The target is a two-component response regulator from Erythrobacteraceae, possibly a single domain of it: MRAIIVEDEFLAAIHAESVLERCGVQVIGTAEDMEGALALSDERPNLALVDLNLRDGFTGPAIGSSLARTGVEIVFVTANPSQLEGCNEFASPVIEKPIDEQLLVDTVERIKRQAKPTSQAY

The starting design is a 63-residue minibinder: MSAGARPLREFERRGQFEVDGRSYLSDEERRRAIEFVRSIDDAEAAAQFLRLLRKRILRRAAQ

Folding the sequences together gives this model.
Amino acid sequence: MRAIIVEDEFLAAIHAESVLERCGVQVIGTAEDMEGALALSDERPNLALVDLNLRDGFTGPAIGSSLARTGVEIVFVTANPSQLEGCNEFASPVIEKPIDEQLLVDTVERIKRQAKPTSQAY
Amino acid sequence: MSAGARPLREFERRGQFEVDGRSYLSDEERRRAIEFVRSIDDAEAAAQFLRLLRKRILRRAAQ
Repeated sequence: MRAIIVEDEFLAAIHAESVLERCGVQVIGTAEDMEGALALSDERPNLALVDLNLRDGFTGPAIGSSLARTGVEIVFVTANPSQLEGCNEFASPVIEKPIDEQLLVDTVERIKRQAKPTSQAY
Repeated sequence: MSAGARPLREFERRGQFEVDGRSYLSDEERRRAIEFVRSIDDAEAAAQFLRLLRKRILRRAAQ
């Protein structure tokens, strides 16, 4: 599984990357705004961890929707989950910062199982 | 003492907050990084975080 992290707070980005590495997820890049996130989408990630408030403002929900339309699995990671009310077009999972590491692991593992069509036949 | 304290002391002793004697973290960023690493209660997790922290510092120095 290949992930990008869209986060402008440097510690939060490092923390998220460390948890993903422990899940066996390769972090192929990080971005701090919409321009960077869309540039990284060209590298065909399967997963994106997206904060709501970024260097270019409140662009996280739009980034999430854009990437989700191309088939990228989205997890929002934010200090302010209520900001997604009415803005979570694909009902993507939301993890509140500071990151609960086990919750992020569990969320990612669930996404991995859903992405394997033959394993979900029951 | 937290499991992150020893890896952090080693990181600091090796001068890994700096690149060629220059700081690429603000004082606030450095304080927050230290505080966070001290909160980690698994030494391998702390070492991993510090490796990623060093990688980002080197990236800033190269920009």

The site on the target centres on a helix that presents hydrophobic Phe10, Leu11 and Ile14, followed by polar Glu17, Ser18 and Glu21. Loop residues Val27 to Thr30 and Glu32 lie alongside. The starting binder meets this surface mainly through its second and third helices. None of the binders described here has been made or assayed, and all structures and binding effects are predictions. Each candidate is built on, and compared with, the best design so far, called the baseline. Edits always refer to the binder.

Scoring of R32Q, F36H and L52I against the target places this candidate above the starting design in predicted binding. In helix 2, Gln32 gives up the arginine's salt bridge to target Glu9 but stays against Leu11, and His36 rests on Leu11 where the phenylalanine lay on His15. In helix 3, the branched Ile52 extends the leucine's reach from target Glu17 and Ser18 to Ile14 and Glu21. Binder Lys55 and Arg59 gain salt bridges to Glu21 and Glu17 respectively, while Gln48 and Phe49 lose some contacts. No single edit can be credited, and all three enter the baseline.

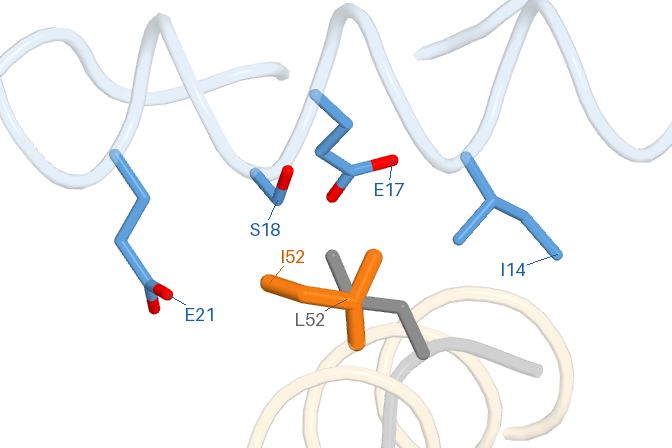
L52I beside target Ile14, Glu17, Ser18 and Glu21, with the old side chain in gray, the new one in orange and target residues in blue. Here and below, any dashes link polar atoms that lie close in one sampled model; the discussion ignores those that don't recur across predictions.

Incorporating S39E is expected to leave affinity about the same. Neither serine nor glutamate at this helix 2 position keeps a steady contact with the target, so the added charge presumably faces solvent. The baseline retains Ser39.

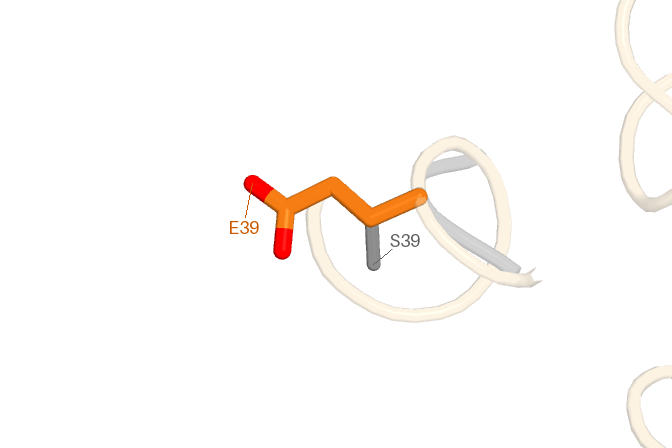
S39E, with no target residue close enough to be drawn.

The combination of K55Y, R56K and R59K greatly weakens predicted binding. All three positions lie in helix 3. Lys56 preserves the arginine's salt bridge to target Glu17 and hydrogen bond to Thr30, but Tyr55 loses the bridge to Glu21, and Lys59 holds neither Glu17 nor the Val27 backbone. A few new nonpolar contacts appear elsewhere. The two lost charge pairs are a plausible cause, although the edits cannot be separated, and none is kept.

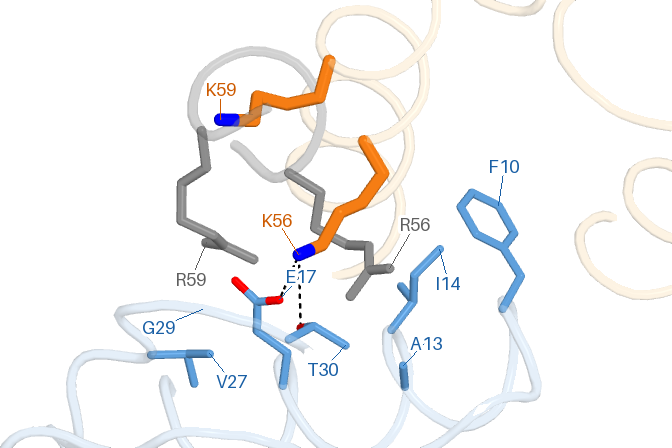
R56K and R59K near target Phe10, Ile14, Glu17, Val27 and Thr30.

Consider I52W, which is predicted to make binding far worse. Binder Ile52 sits closely among target Ile14, Glu17, Ser18 and Glu21, and with tryptophan in its place the complex has no reliable modelled arrangement. The indole is probably too large for a position where two helices meet, so isoleucine stays.

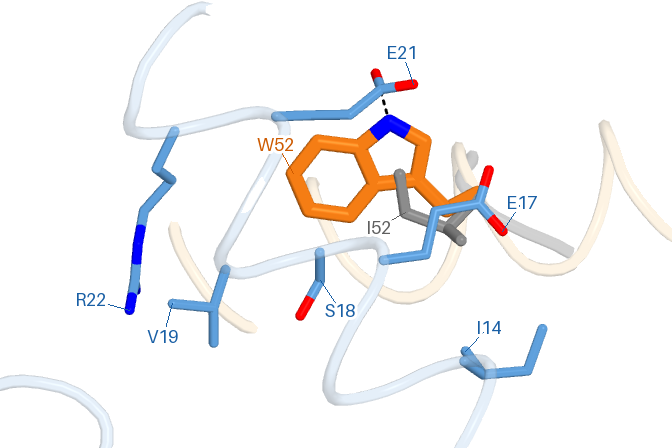
I52W with target Ile14, Glu17, Ser18, Glu21 and Arg22.

R56M ranks above the baseline in computed binding to the target. The arginine lay against target Ile14 and Thr30, with a salt bridge to Glu17 and a hydrogen bond to Thr30. Methionine forgoes both polar interactions and settles on Phe10 and Ile14, while binder Arg59 gains contact with Gly29. A flexible nonpolar chain appears to suit this hydrophobic patch better than a charged one, perhaps because Arg59 already supplies a partner for Glu17. Met56 joins the baseline.

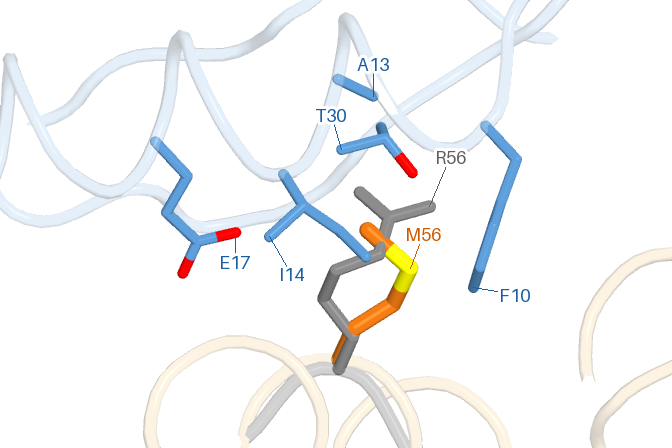
R56M with target Phe10, Ala13, Ile14, Glu17 and Thr30.

Incorporating F49Y is predicted to reduce affinity sharply. Phe49, in helix 3 of the binder, spans target Leu11 and Ile14, whereas tyrosine reaches only Ile14. Binder Gln48 gains hydrogen bonds to Glu21 and the Ser18 backbone, evidently without compensating. The added hydroxyl may be hard to accommodate in nonpolar surroundings, shifting the ring off Leu11. The edit is dropped.

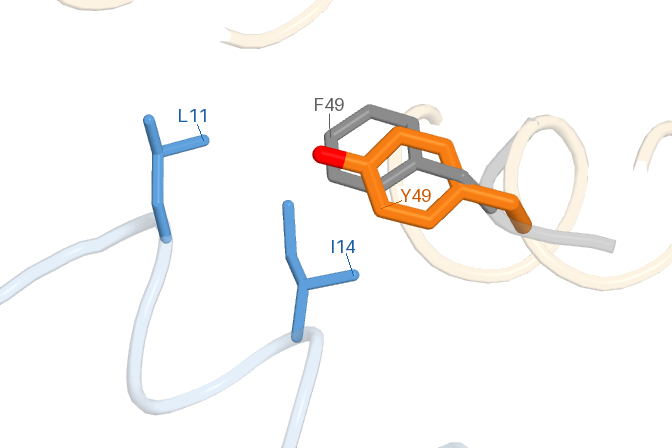
F49Y beside target Leu11 and Ile14.

Together, E29L, H36Y and L53A weaken modelled binding substantially. In helix 2, Leu29 touches target Phe10 as the glutamate did, but Tyr36 loses the histidine's hold on Leu11. In helix 3, the small Ala53 contacts Ile14 instead of Phe10. Binder Lys55 and Met56 both pick up Glu17. Thinner coverage of Phe10 and Leu11 could account for the decline, but no one edit can be blamed, and the baseline stands.

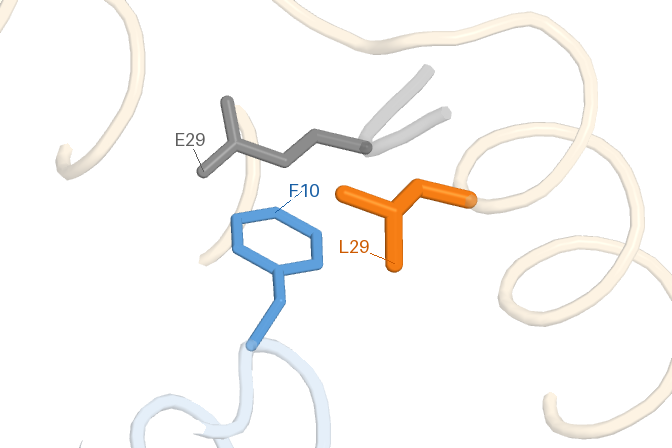
E29L next to target Phe10.

Consider R59S, which worsens binding in the prediction. Near the end of helix 3, binder Arg59 pairs with target Glu17, donates a hydrogen bond to the Val27 backbone and lies along Ile28 and Gly29. Serine maintains none of these, and binder Lys55 also loses Glu21, although Ala33 and Gln48 gain contacts. A short neutral side chain seems unable to link the target's helix and loop, and Arg59 is retained.

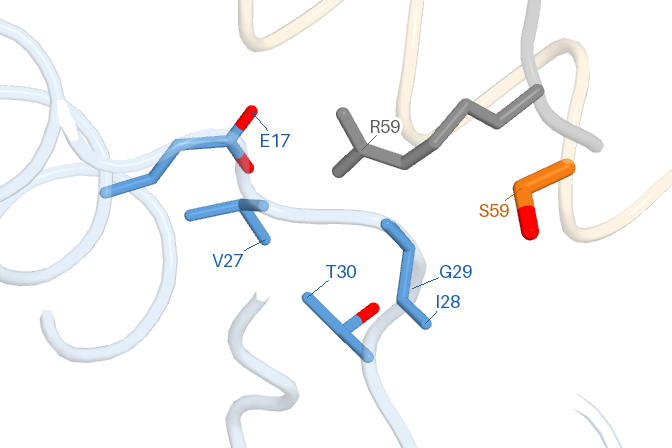
R59S with target Glu17, Val27, Ile28, Gly29 and Thr30.

Modelling of P7A against the target places it above the baseline. Position 7 lies in helix 1, and neither residue there has a steady target contact. The only interface change is that binder Gln48 comes to rest on target Ser18, so the contacts do little to explain the gain. Alanine favors helices more than proline does and may steady the binder's own fold. Ala7 is carried forward.

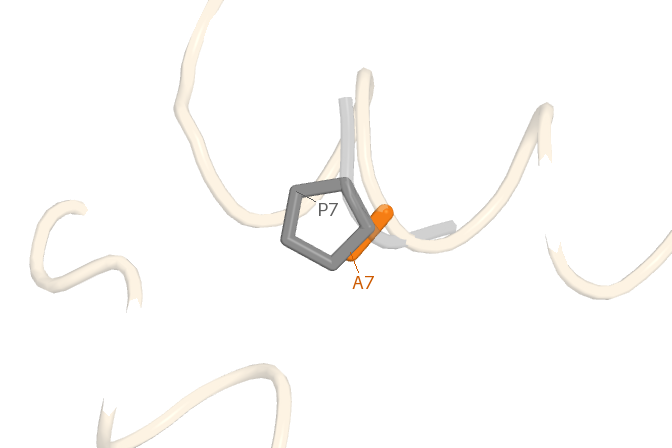
P7A, with no target residue near enough to appear.

Incorporating Q48E, F49W and L53D is expected to lower affinity severely. The original helix 3 residues contact target Ser18, the Leu11 and Ile14 pair, and Phe10, respectively, but the variant cannot be placed on the target with confidence. A larger ring at 49 and a carboxylate beside Phe10 are both plausible liabilities, though their shares are unknown. The candidate is discarded.

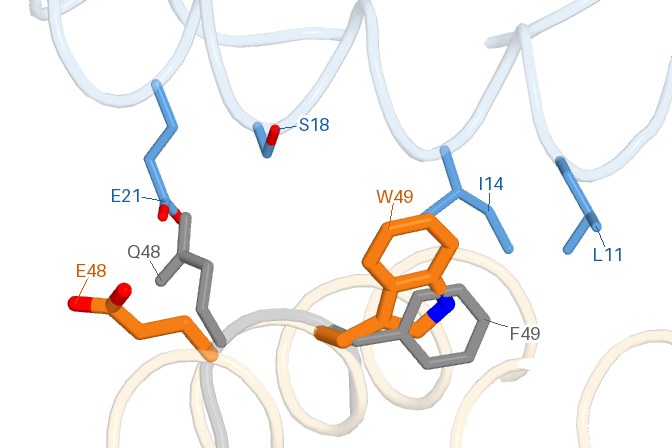
F49W and Q48E, with the variant laid onto the earlier design's pose, near target Leu11, Ile14, Ser18 and Glu21.

F49M greatly weakens computed binding. Like tyrosine, methionine keeps target Ile14 but loses Leu11, and binder Arg59 also loses its hydrogen bond to the Val27 backbone. Nonpolar character alone is therefore insufficient. The two single edits suggest that position 49 needs the shape of a plain phenyl ring to cover both target residues, and Phe49 remains.

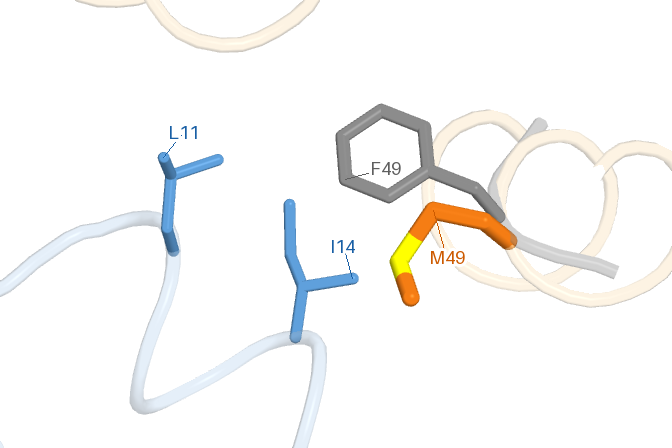
F49M beside target Leu11 and Ile14.

Consider I52F, L53Y and R59H, which jointly make predicted binding much poorer. No dependable pose emerges, so the new contacts cannot be described. Larger rings replace the aliphatic residues at the centre of helix 3, and histidine is shorter than arginine and mostly uncharged. Crowding at 52 would agree with the tryptophan result, but this candidate does not isolate it. The baseline is unchanged.

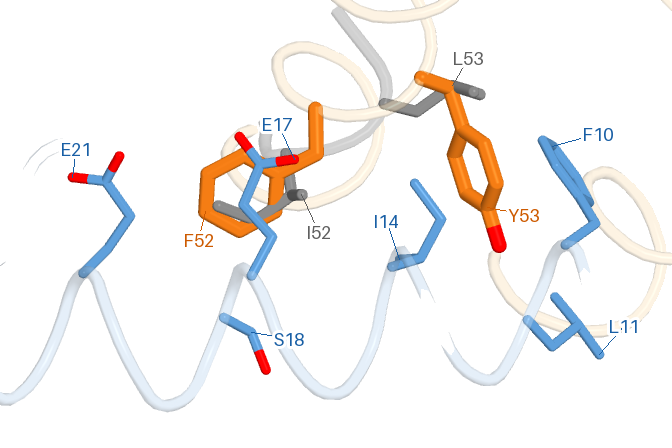
I52F and L53Y with target Phe10, Leu11, Ile14, Glu17, Ser18 and Glu21.

Scoring of E29H, Q48E and K55R puts their predicted binding roughly level with the baseline. His29 stays on target Phe10 and removes a close approach of like charges with Glu32. Glu48 keeps Ser18 and gains a salt bridge to Arg22, but brings its negative charge near Glu21. Arg55 bridges both Glu17 and Glu21, where lysine held only Glu21. These effects may cancel, or each may be small, and the edits are not adopted.

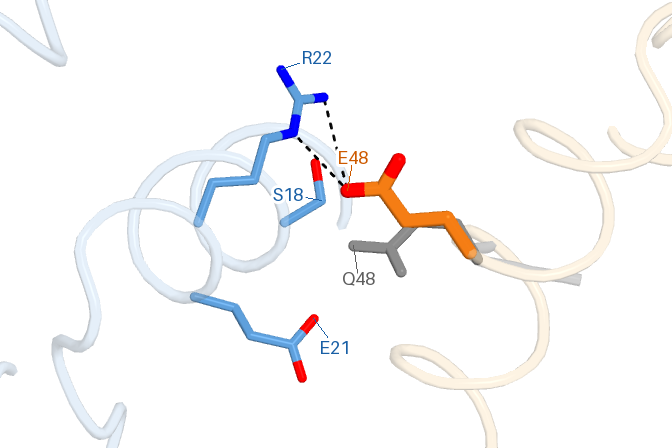
Q48E among target Ser18, Glu21 and Arg22.

Incorporating Q32R, a return to the starting residue, is predicted to cause a large loss of affinity. Arginine recovers the salt bridge to target Glu9 but, in this background, gives up the glutamine's contact with Leu11. An exposed charge pair is apparently worth less here than coverage of the leucine. Gln32 stays in the baseline.

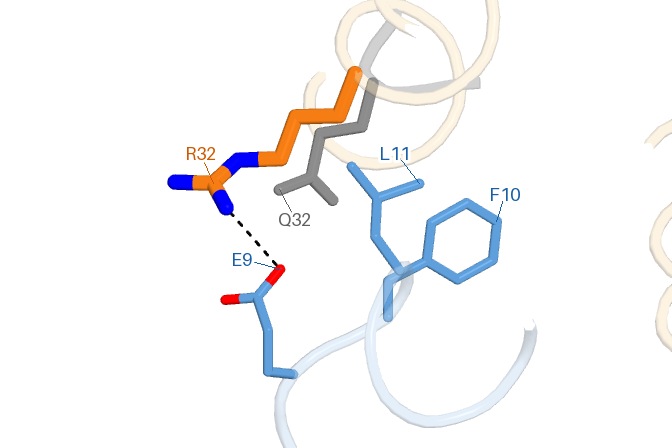
Q32R with target Glu9, Phe10 and Leu11.

R59K weakens modelled binding by a wide margin despite conserving the charge. Lysine only grazes target Ile28, Gly29 and Thr30. Binder Lys55 takes over Glu17 and the Val27 backbone, abandoning Glu21 to do so. Taken with the serine result, this suggests that position 59 depends on arginine's length and multiple hydrogen-bond donors. Why lysine fares worse than serine is unclear from the contacts. Arginine is kept.

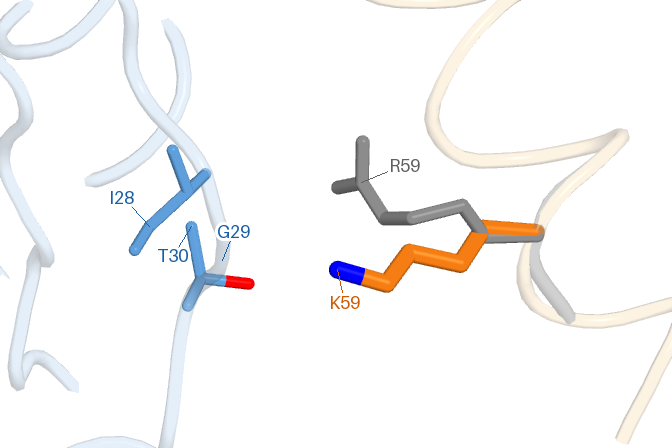
R59K, with the old binder laid onto the new pose, beside target Ile28, Gly29 and Thr30.

Consider R60S, which leaves predicted binding essentially alone. Binder Arg60 only brushes target Phe10 and Glu32, and serine has no steady contact, so little is given up. Unlike its neighbor at 59, this arginine appears dispensable, but with no gain the baseline keeps it.

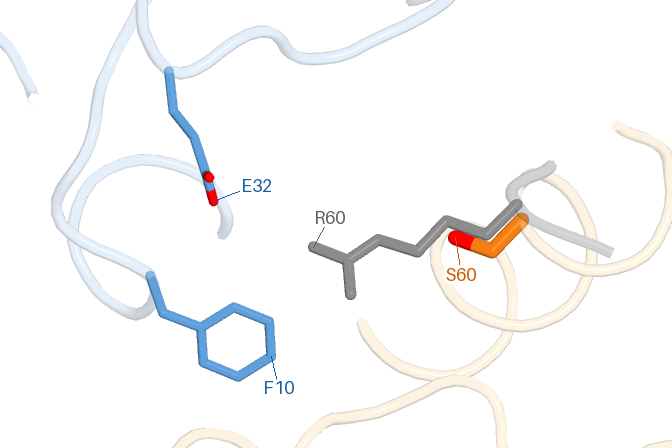
R60S near target Phe10 and Glu32.

Evaluated against the target, E29L, I52N and R59K fall far below the baseline in computed binding. Leu29 contacts both target Phe10 and Leu11. Asn52 forms hydrogen bonds to Ser18 and Glu21 but loses Ile14, and Lys59 again misses Glu17 and Val27. Elsewhere, binder His36 and Phe49 leave Leu11, while Ala33 moves onto it. R59K alone already produces a large decline, so the other two edits cannot be judged, and none is kept.

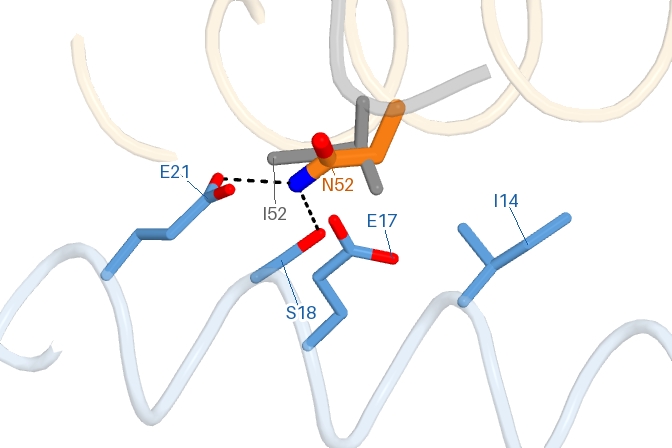
I52N among target Ile14, Glu17, Ser18 and Glu21.

Incorporating E29F is expected to reduce affinity greatly. Phenylalanine preserves the contact with target Phe10 and removes the like-charge approach to Glu32, while binder Leu53 gains Ile14 and Arg60 gains a salt bridge to Glu32. These apparently favorable contacts do not explain the outcome. The baseline retains Glu29.

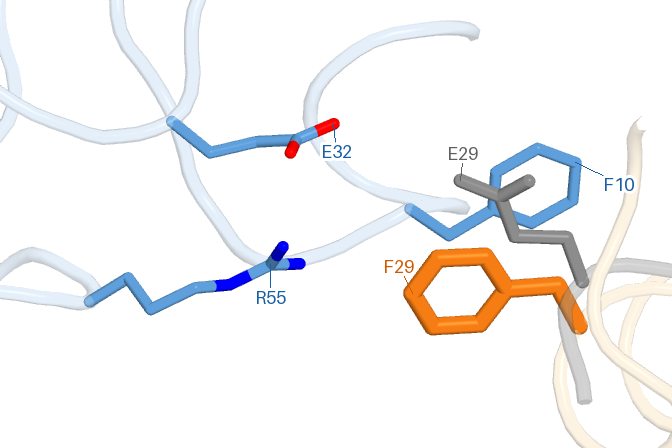
E29F with target Phe10, Glu32 and Arg55.

The best design overall carries P7A, R32Q, F36H, L52I and R56M. It has a confidently modelled interface and ranks far above the starting design in predicted binding.

Its sequence is: MSAGARALREFERRGQFEVDGRSYLSDEERRQAIEHVRSIDDAEAAAQFLRILRKMILRRAAQ

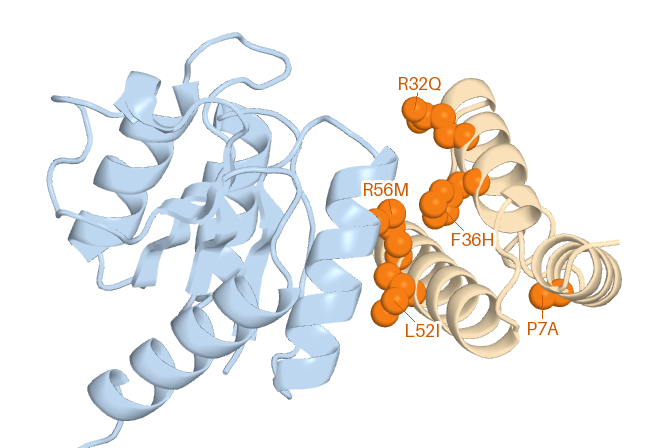
The final complex, with the target in pale blue, the binder in pale orange and the side chains that differ from the start as orange spheres.

Against this target, the predictions favor a binder that closely covers Phe10, Leu11 and Ile14 and sets positive charges against Glu17 and Glu21. Helix 3 carries most of this interface, with a plain phenyl ring at 49, a compact aliphatic residue at 52 and a nonpolar methionine at 56. Binder Leu25, Glu29 and Leu53 surround target Phe10, while neutral Gln32 and His36 lie against Leu11, although only Gln32 among these has its residue type weighed alone against a restored salt bridge. On the polar side, the models favor arginine specifically at 59, linking Glu17 to the Val27 backbone, with a basic residue at 55 facing Glu21.

The predictions disfavor tyrosine or methionine at 49, tryptophan at 52, serine or lysine at 59, arginine at 32 and phenylalanine at 29. Positions 39 and 60 tolerate the changes tried, and alanine is preferred to proline at 7, away from the site. An extra salt bridge or hydrogen bond is not in itself a sign of improvement: at both 32 and 56, the predicted advantage goes to the uncharged side chain that covers more of the target's hydrophobic patch.